# Design review: a minibinder against UPF0102 protein A2731_02300

The target was UPF0102 protein A2731_02300 from Candidatus Buchananbacteria, possibly a single domain of it. Its site included a helical face bearing R13, I14 and W17, a strand running through I111 to E115, and a largely hydrophobic patch around V84, I91 and I94.

Target sequence: MSNNKKIGKSGERIAKWYFKNRGYQILETNYHTRQGEIDIICKKDMELVFVEVKTRTSTSFGYPEQAINEQKQKHLAEAIEKFVSEYQGQIELIRIDAICIQLNSHGKASIKHFENIIQDTNHNDFEN

Starting binder, 86 residues: NDDDIYIELFKKALKRLRKLEKALKKDDSKEAKELYKFAMTISKPILVLINKYEQKNGKGRPSRQIDYDLTDEELKKIFGDASDDD

Predicted starting complex, target first:
């Protein structure tokens, strides 16, 4: 197993634990469609949350603010629509989150969780 | 603005569709099943639209960042408990 696959799997396990520990019910992991993939789908109360997981071993954390380009956003939207069309439970709200997990060389892990990162291509391609 | 008025109308329509879906789900007839499928076909895109609009326009839950450092005990619980046979 490549080192990047081990790191990615570790990050996804931490992300799952993080959401469960905060009271979310995990509905799916690695939900795959023809159009795209969603790393974690979870729910708390009547709010459905779609989570992008990024795992890093460097000190750079630029991903959540800049990494979701127009193509990715379209694929996420299509995958979300497919899941919602099939989901039988009650849903009042939908939210897209990103979670960045940094693994350091001392075996420590830190989390940056970005709630509600919904992006419109014209409004959200720049940070200042 | 004018888009807010339309979104409120969609919210009202969604609420009525949800009530209809609940009622139809209790009915096993072929007609009720077809109507349920149609209602869900309409209501789910409306939900997605409403949430996208509200997030974009700051009416949903606010964006926020939460930082959390995992403890050694938490990491052990996540990864290191291979013999948890209780």
């Amino acid at each position: 197993m490549s080192n990047n696959k081990k790191i990615g799997k570790s990050g996804e396990r931490i992300a799952k634990w993080y959401f469960k520990n905060r009271g979310y019910q995990i509905l799916e992991t690695n939900y795959h469609t023809r159009q795209g993939e969603i790393d974690i789908i979870c729910k708390k109360d009547m709010e459905l949350v779609f989570v992008e997981v990024k795992t890093r071993t460097s000190t750079s954390f630029g991903y959540p603010e800049q990494a979701i380009n127009e193509q990715k956003q379209k694929h996420l939207a299509e995958a979300i629509e497919k899941f919602v069309s099939e989901y039988q439970g009650q849903i009042e709200l939908i939210r897209i989150d990103a979670i960045c997990i940094q693994l350091n060389s001392h075996g420590k892990a830190s989390i940056k969780h970005f709630e509600n990162i919904i992006q419109d291509t014209n409004h959200n391609d720049f940070e200042n | 603005n004018d888009d807010d008025i339309y979104i409120e109308l969609f919210k009202k329509a969604l609420k009525r569709l949800r009530k209809l879906e609940k009622a139809l789900k209790k009915d096993d007839s072929k007609e009720a099943k077809e109507l349920y499928k149609f209602a869900m076909t309409i209501s789910k895109p409306i939900l997605v639209l409403i949430n996208k609009y509200e997030q974009k326009n700051g009416k949903g839950r606010p964006s926020r960042q939460i930082d959390y450092d995992l403890t050694d005990e938490e990491l052990k619980k996540i990864f290191g408990d291979a013999s948890d046979d209780d």

All structures and binding outcomes here came from computational prediction, and none was measured in an experiment. Each mutant was built on the running best and compared with it, and mutations always name binder residues.

## 1. D67R and I78R

D67, on the binder's strand, formed a salt bridge with target K112, while I78 in helix 3 lay against target R13, I14 and W17. The mutant was predicted to bind more weakly and was dropped. No reliable pose emerged, so its contacts were unknown. Arginines beside target K112 and R13 may have been repelled, but the two effects could not be separated.

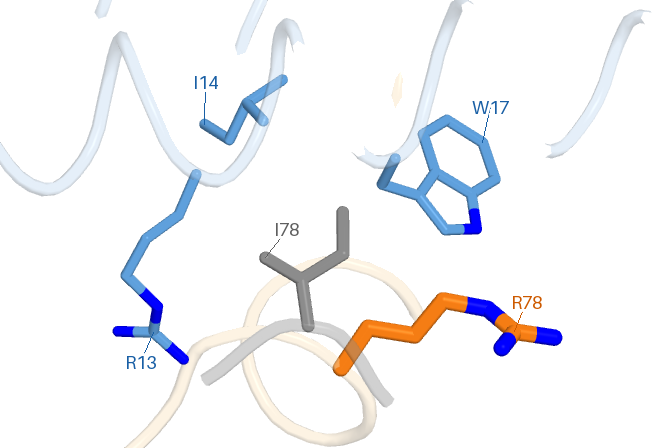
I78R near target R13, I14 and W17, with the old side chain gray, the new one orange and target residues blue. Throughout, dashed lines are the polar contacts of just the one model drawn; the discussion ignores those that don't recur across predictions.

## 2. Y36E and I66L

Y36 in helix 2 only grazed target Q88. Strand residue I66 shared a backbone hydrogen bond with target H113 and rested against H113 and E115. The pair was predicted to be neutral and was not kept. E36 found no lasting partner, while L66 reproduced the isoleucine's contacts, probably because backbone pairing depends little on such a swap.

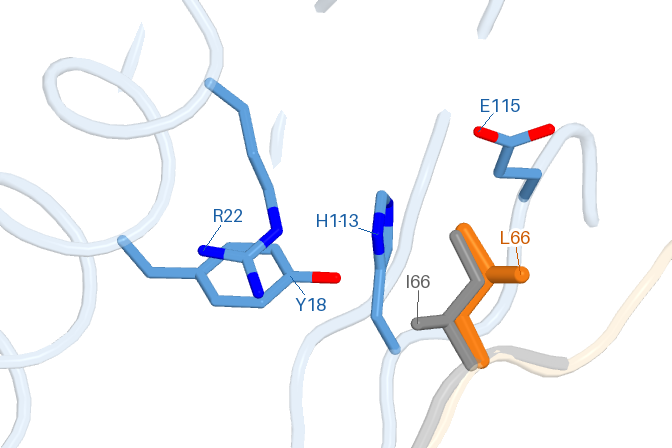
I66L with target Y18, R22, H113 and E115.

## 3. I66L and D69S

The same mutation at I66, the partner of target H113 and E115, was combined with one at D69, which brushed target A109 and S110. Predicted binding was about unchanged, and the starting design remained the running best. L66 again preserved the strand pairing and S69 stayed peripheral, suggesting that the aspartate's charge mattered little.

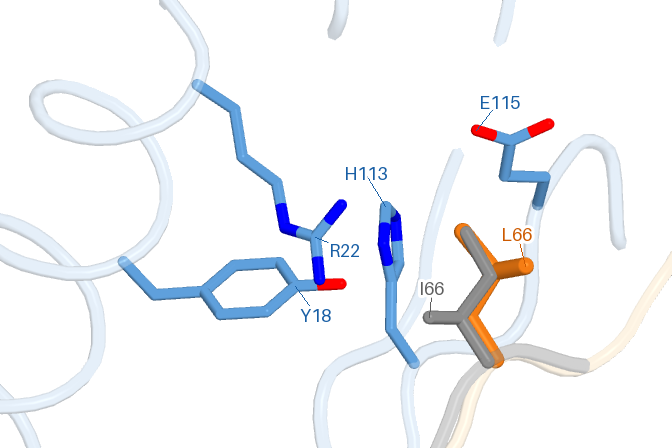
I66L beside target H113 and E115, with Y18 and R22 also drawn.

## 4. L47V and F79N

L47 in helix 2 touched target I91, E92 and I94, and F79 in helix 3 lay against target S10, R13 and I14. This mutant came out ahead in the prediction and became the running best.

V47 retained I91 and E92, while N79 replaced the ring's packing with a hydrogen bond to target R13. Binder M40 gained contact with target Q90, and binder V48 with target V84 and I94. The smaller valine may have let helix 2 settle differently, and an amide may have suited R13, but neither mutation was tested alone.

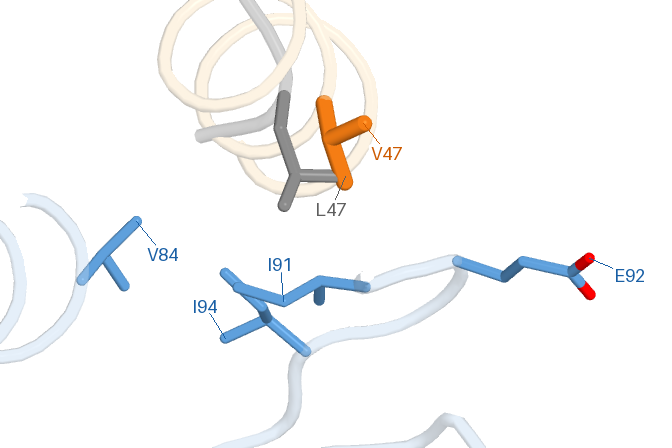
L47V among target V84, I91, E92 and I94.

## 5. K44E and V48R

In helix 2, K44 hydrogen-bonded to the target backbone at V84 and Y87 and touched V84 and I91. Its neighbor V48 met target V84 and I94. The mutations were predicted to destabilize the complex severely and were discarded. The model could not place the binder with confidence. Glutamate cannot donate lysine's hydrogen bonds to backbone carbonyls, and arginine is large and charged for a hydrophobic patch, so either could have been responsible.

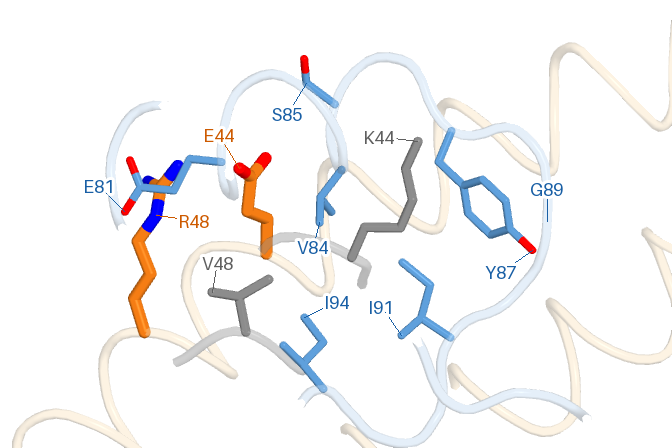
K44E and V48R laid onto the earlier design's pose, near target E81, V84, S85, Y87, G89, I91 and I94.

## 6. R18I

R18 in binder helix 1 hydrogen-bonded to the backbone of target I91. The mutant was expected to be a much stronger binder, and it took over as the running best.

I18 gave up that bond and settled against target M46, which binder K22 now reached too. In helix 2, V47 gained contact with target I94, while V48 and N51 lost contacts there. This lone mutation could take the credit, probably because a compact, branched hydrophobe fitted beside the methionine better than a long, charged side chain.

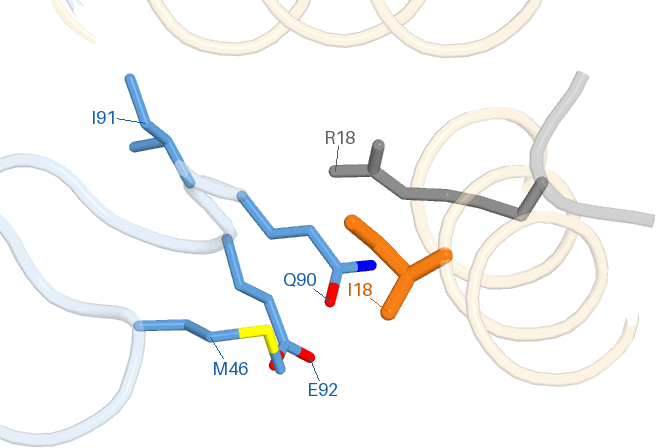
R18I with target M46, Q90, I91 and E92.

## 7. I18L and E21K

Binder I18 rested on target M46, and E21, a turn further along helix 1, hydrogen-bonded to target Q90. The mutant fell far behind in the prediction and was set aside.

L18 met Q90 instead of M46, K21 bonded to the backbone of target Y87, and binder K22 also lost M46. Helix 1 appeared to have shifted away from the methionine. Leucine's different branching or the charge reversal could have moved it.

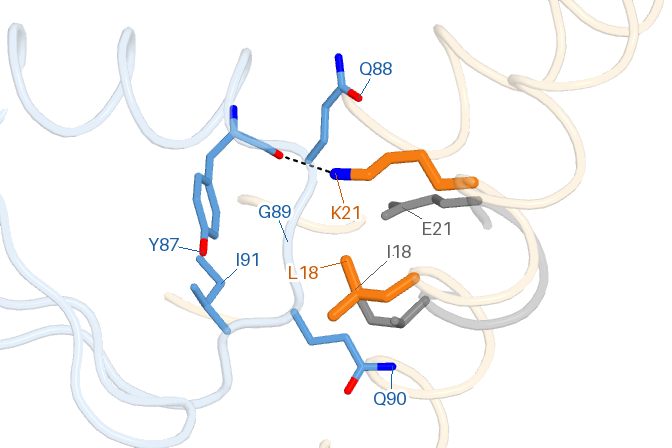
I18L and E21K near target Y87, Q88, G89, Q90 and I91, with the old binder laid onto the new pose.

## 8. I66Y and Y68M

Both residues paired with the target strand, I66 at H113 and Y68 at I111, and the tyrosine ring also touched target W17. The prediction showed essentially no change, so neither mutation was retained.

Both backbone pairings survived. Y66 added a hydrogen bond to target E115, and M68 touched target Y18 as well as W17 and I111. Binder R64, however, lost its salt bridge to E115, so gains and losses may have canceled.

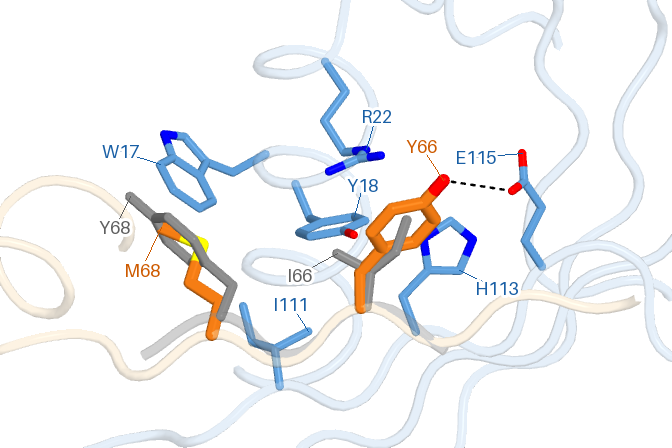
I66Y and Y68M with target W17, Y18, R22, I111, H113 and E115.

## 9. D67L and N79F

Binder D67 held the salt bridge to target K112, and N79 hydrogen-bonded to target R13. Together the mutations were predicted to be strongly deleterious, and both were dropped.

L67 touched K112 but could not pair with its charge, while F79 recovered its original contacts with target S10, R13 and I14. Exchanging polar bonds for nonpolar contact beside these basic residues probably cost more than it returned. That agreed with mutants 1 and 4, although none isolated either position.

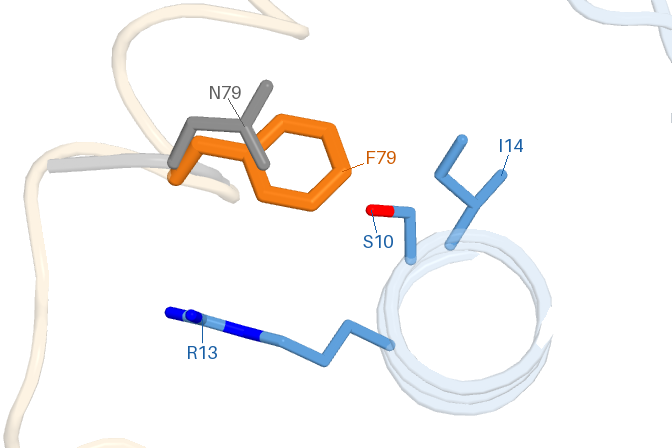
N79F with target S10, R13 and I14.

## 10. E21Q and R61P

E21 hydrogen-bonded to target Q90. R61, in the loop before the binder's strand, formed a salt bridge with target E47, touched L93 and bonded through its backbone to N116. Weaker binding was predicted, and the running best stood.

Q21 still bonded to Q90, but P61 kept only the backbone bond. Losing the arginine's contacts seemed the likelier cause, though binder K44 also lost interactions with target V84 and I91.

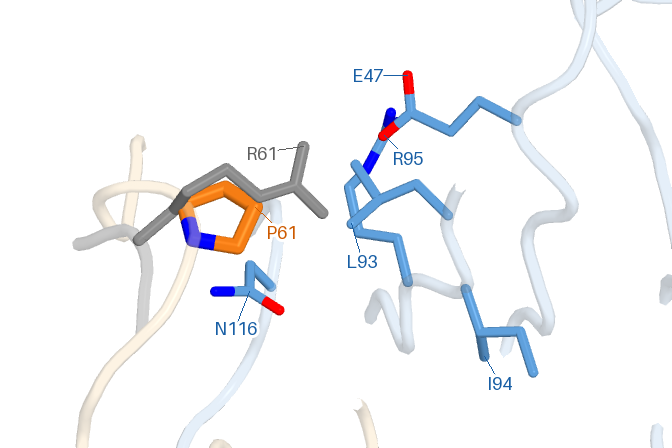
R61P with target E47, L93, I94, R95 and N116.

## 11. Q55M and S63M

Q55 in helix 2 touched target I96 and I118 and hydrogen-bonded to the backbone at I117 and Q119. Loop residue S63 bonded to the backbone of target N116. The mutant was predicted to bind more tightly and became the running best.

M55 kept I96 and I118 and reached further, to target Q73, L76 and A77, while M63 lay against N116. A long, flexible, nonpolar side chain plausibly filled this mostly hydrophobic pocket better than glutamine, though M63 may have contributed.

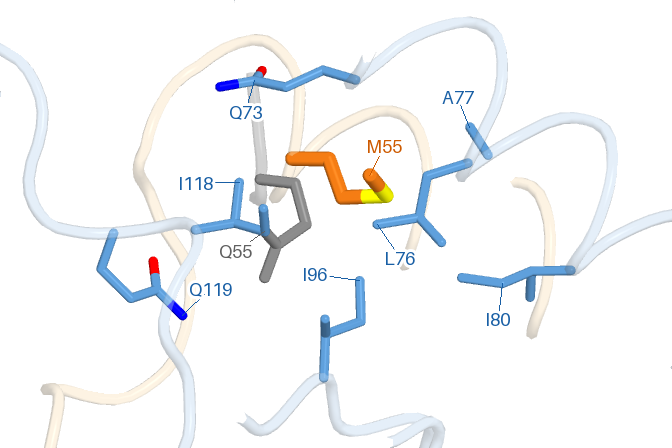
Q55M among target Q73, L76, A77, I80, I96, I118 and Q119.

## 12. L70P

L70, just past the binder's strand, touched target I14, W17, A109 and I111 and shared a backbone hydrogen bond with A109. The mutation was predicted to be neutral and was not carried forward. P70, which has no backbone NH, lost that bond and the I14 contact. A new hydrogen bond from binder D69 to target S110 may have compensated.

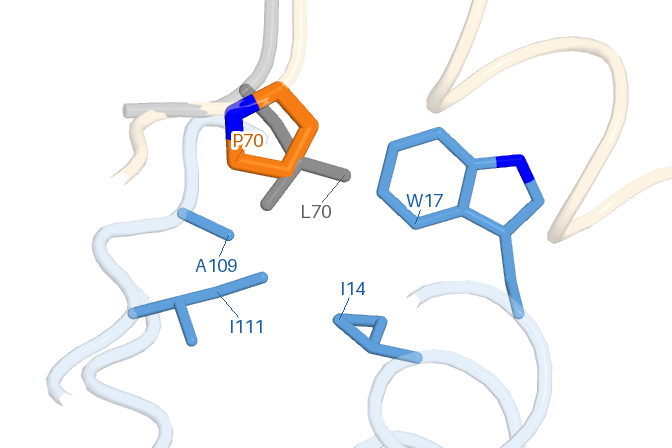
L70P with target I14, W17, A109 and I111.

## 13. M55L and M63W

M55 occupied the pocket lined by target Q73, L76, A77, I96 and I118, while M63 touched target N116. A much weaker binder was expected, and both methionines stayed.

L55 reached only I118, W63 moved to target F114, and binder R61 lost a hydrogen bond to the backbone of target I94. Leucine probably lacked methionine's reach, although the bulky tryptophan could also have displaced the loop.

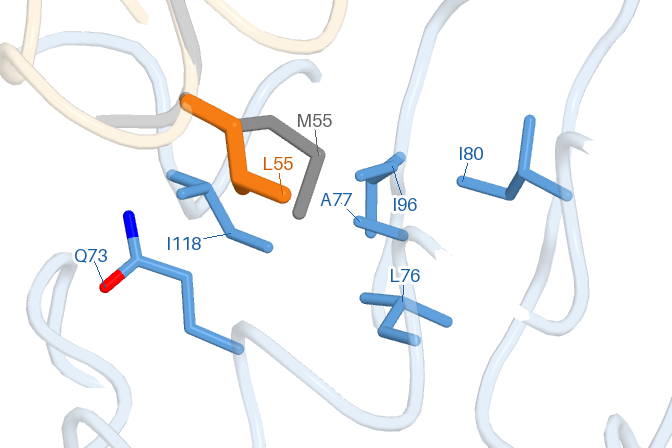
M55L with target Q73, L76, A77, I80, I96 and I118.

## 14. E8A and S83Y

Neither E8 in helix 1 nor S83 in helix 3 had a persistent target contact. The mutant came out level in the prediction and was not kept. The new side chains also stayed clear of the target, which probably explained the indifference.

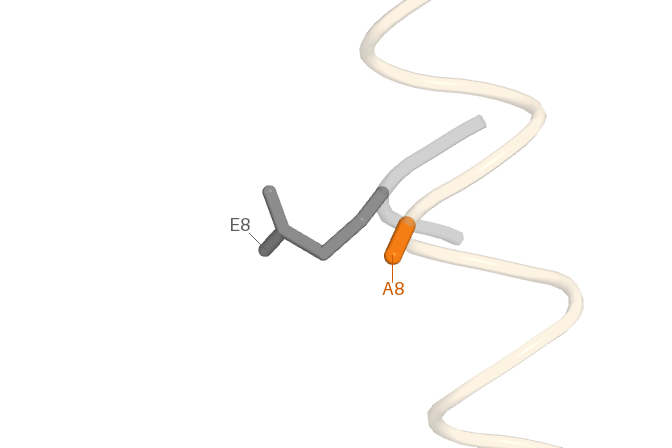
E8A, with no target residue close enough to be drawn.

## 15. M40L and G60R

M40 in helix 2 lay across target G89 and Q90, and loop residue G60 made only glancing contact with target Q119. The pair was predicted to destabilize the complex and was rejected.

L40 kept only Q90. R60 took over the hydrogen bond to the backbone of target I94 from binder R61, which also lost target L93, and binder P62 lost its bond to target N116. Replacing glycine may have rearranged the loop, though the shorter reach at 40 could also have mattered.

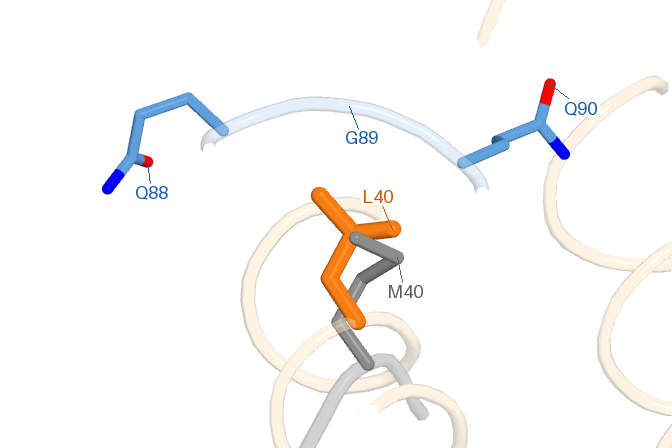
M40L with target Q88, G89 and Q90.

## 16. K76R and K77E

These lysines in helix 3 had no stable contact with the target. Predicted binding hardly moved, leaving the running best in place. R76 remained unengaged and E77 only skimmed target W17, so both probably sat too far out to matter.

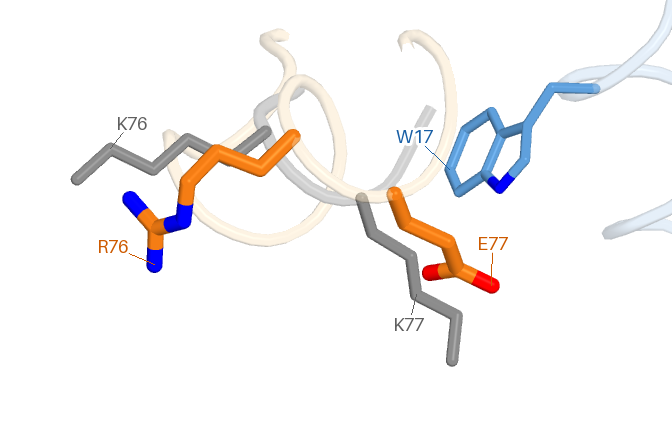
K76R and K77E near target W17.

## The final design

The best design overall was mutant 11, which carried R18I, L47V, Q55M, S63M and F79N. It came out far ahead of the start in the prediction, with a confidently modelled interface.

Final sequence: NDDDIYIELFKKALKRLIKLEKALKKDDSKEAKELYKFAMTISKPIVVLINKYEMKNGKGRPMRQIDYDLTDEELKKINGDASDDD

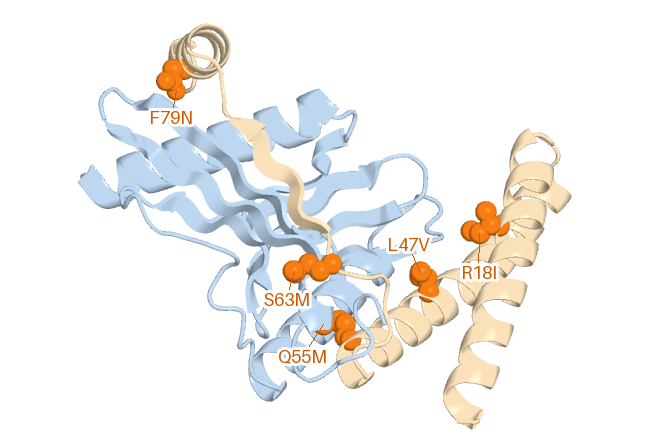
The whole final complex, with the target pale blue, the binder pale orange and side chains that differ from the start as orange spheres.

## What the predictions favor for this target

The predictions favored well-fitted nonpolar side chains: isoleucine at binder position 18 against target M46, valines at 47 and 48 over target V84, I91 and I94, and methionine at 55 reaching target L76, A77, I96 and I118. Only I18 had an isolated benefit. Mutants with leucine at 18, 40 or 55 all fell behind, each alongside another mutation.

The binder's strand paired with the target through its backbone at 64, 66 and 68, tolerating leucine or tyrosine at 66 and methionine at 68. Binder Y68, L70 and I78 covered target W17. The favored polar partners were binder K44 for the target backbone at V84 and Y87, R61 for target E47, and D67 for target K112. Asparagine at 79 accompanied better predictions than phenylalanine, though its bond to target R13 was not evident in the final model.

On the evidence of paired mutations, the predictions argued against reversing charge at binder 21, 44 or 67, putting arginine at 48 or 78, and disturbing the loop at G60 and R61. Mutations at outlying positions 8, 76, 77 and 83 made no appreciable predicted difference.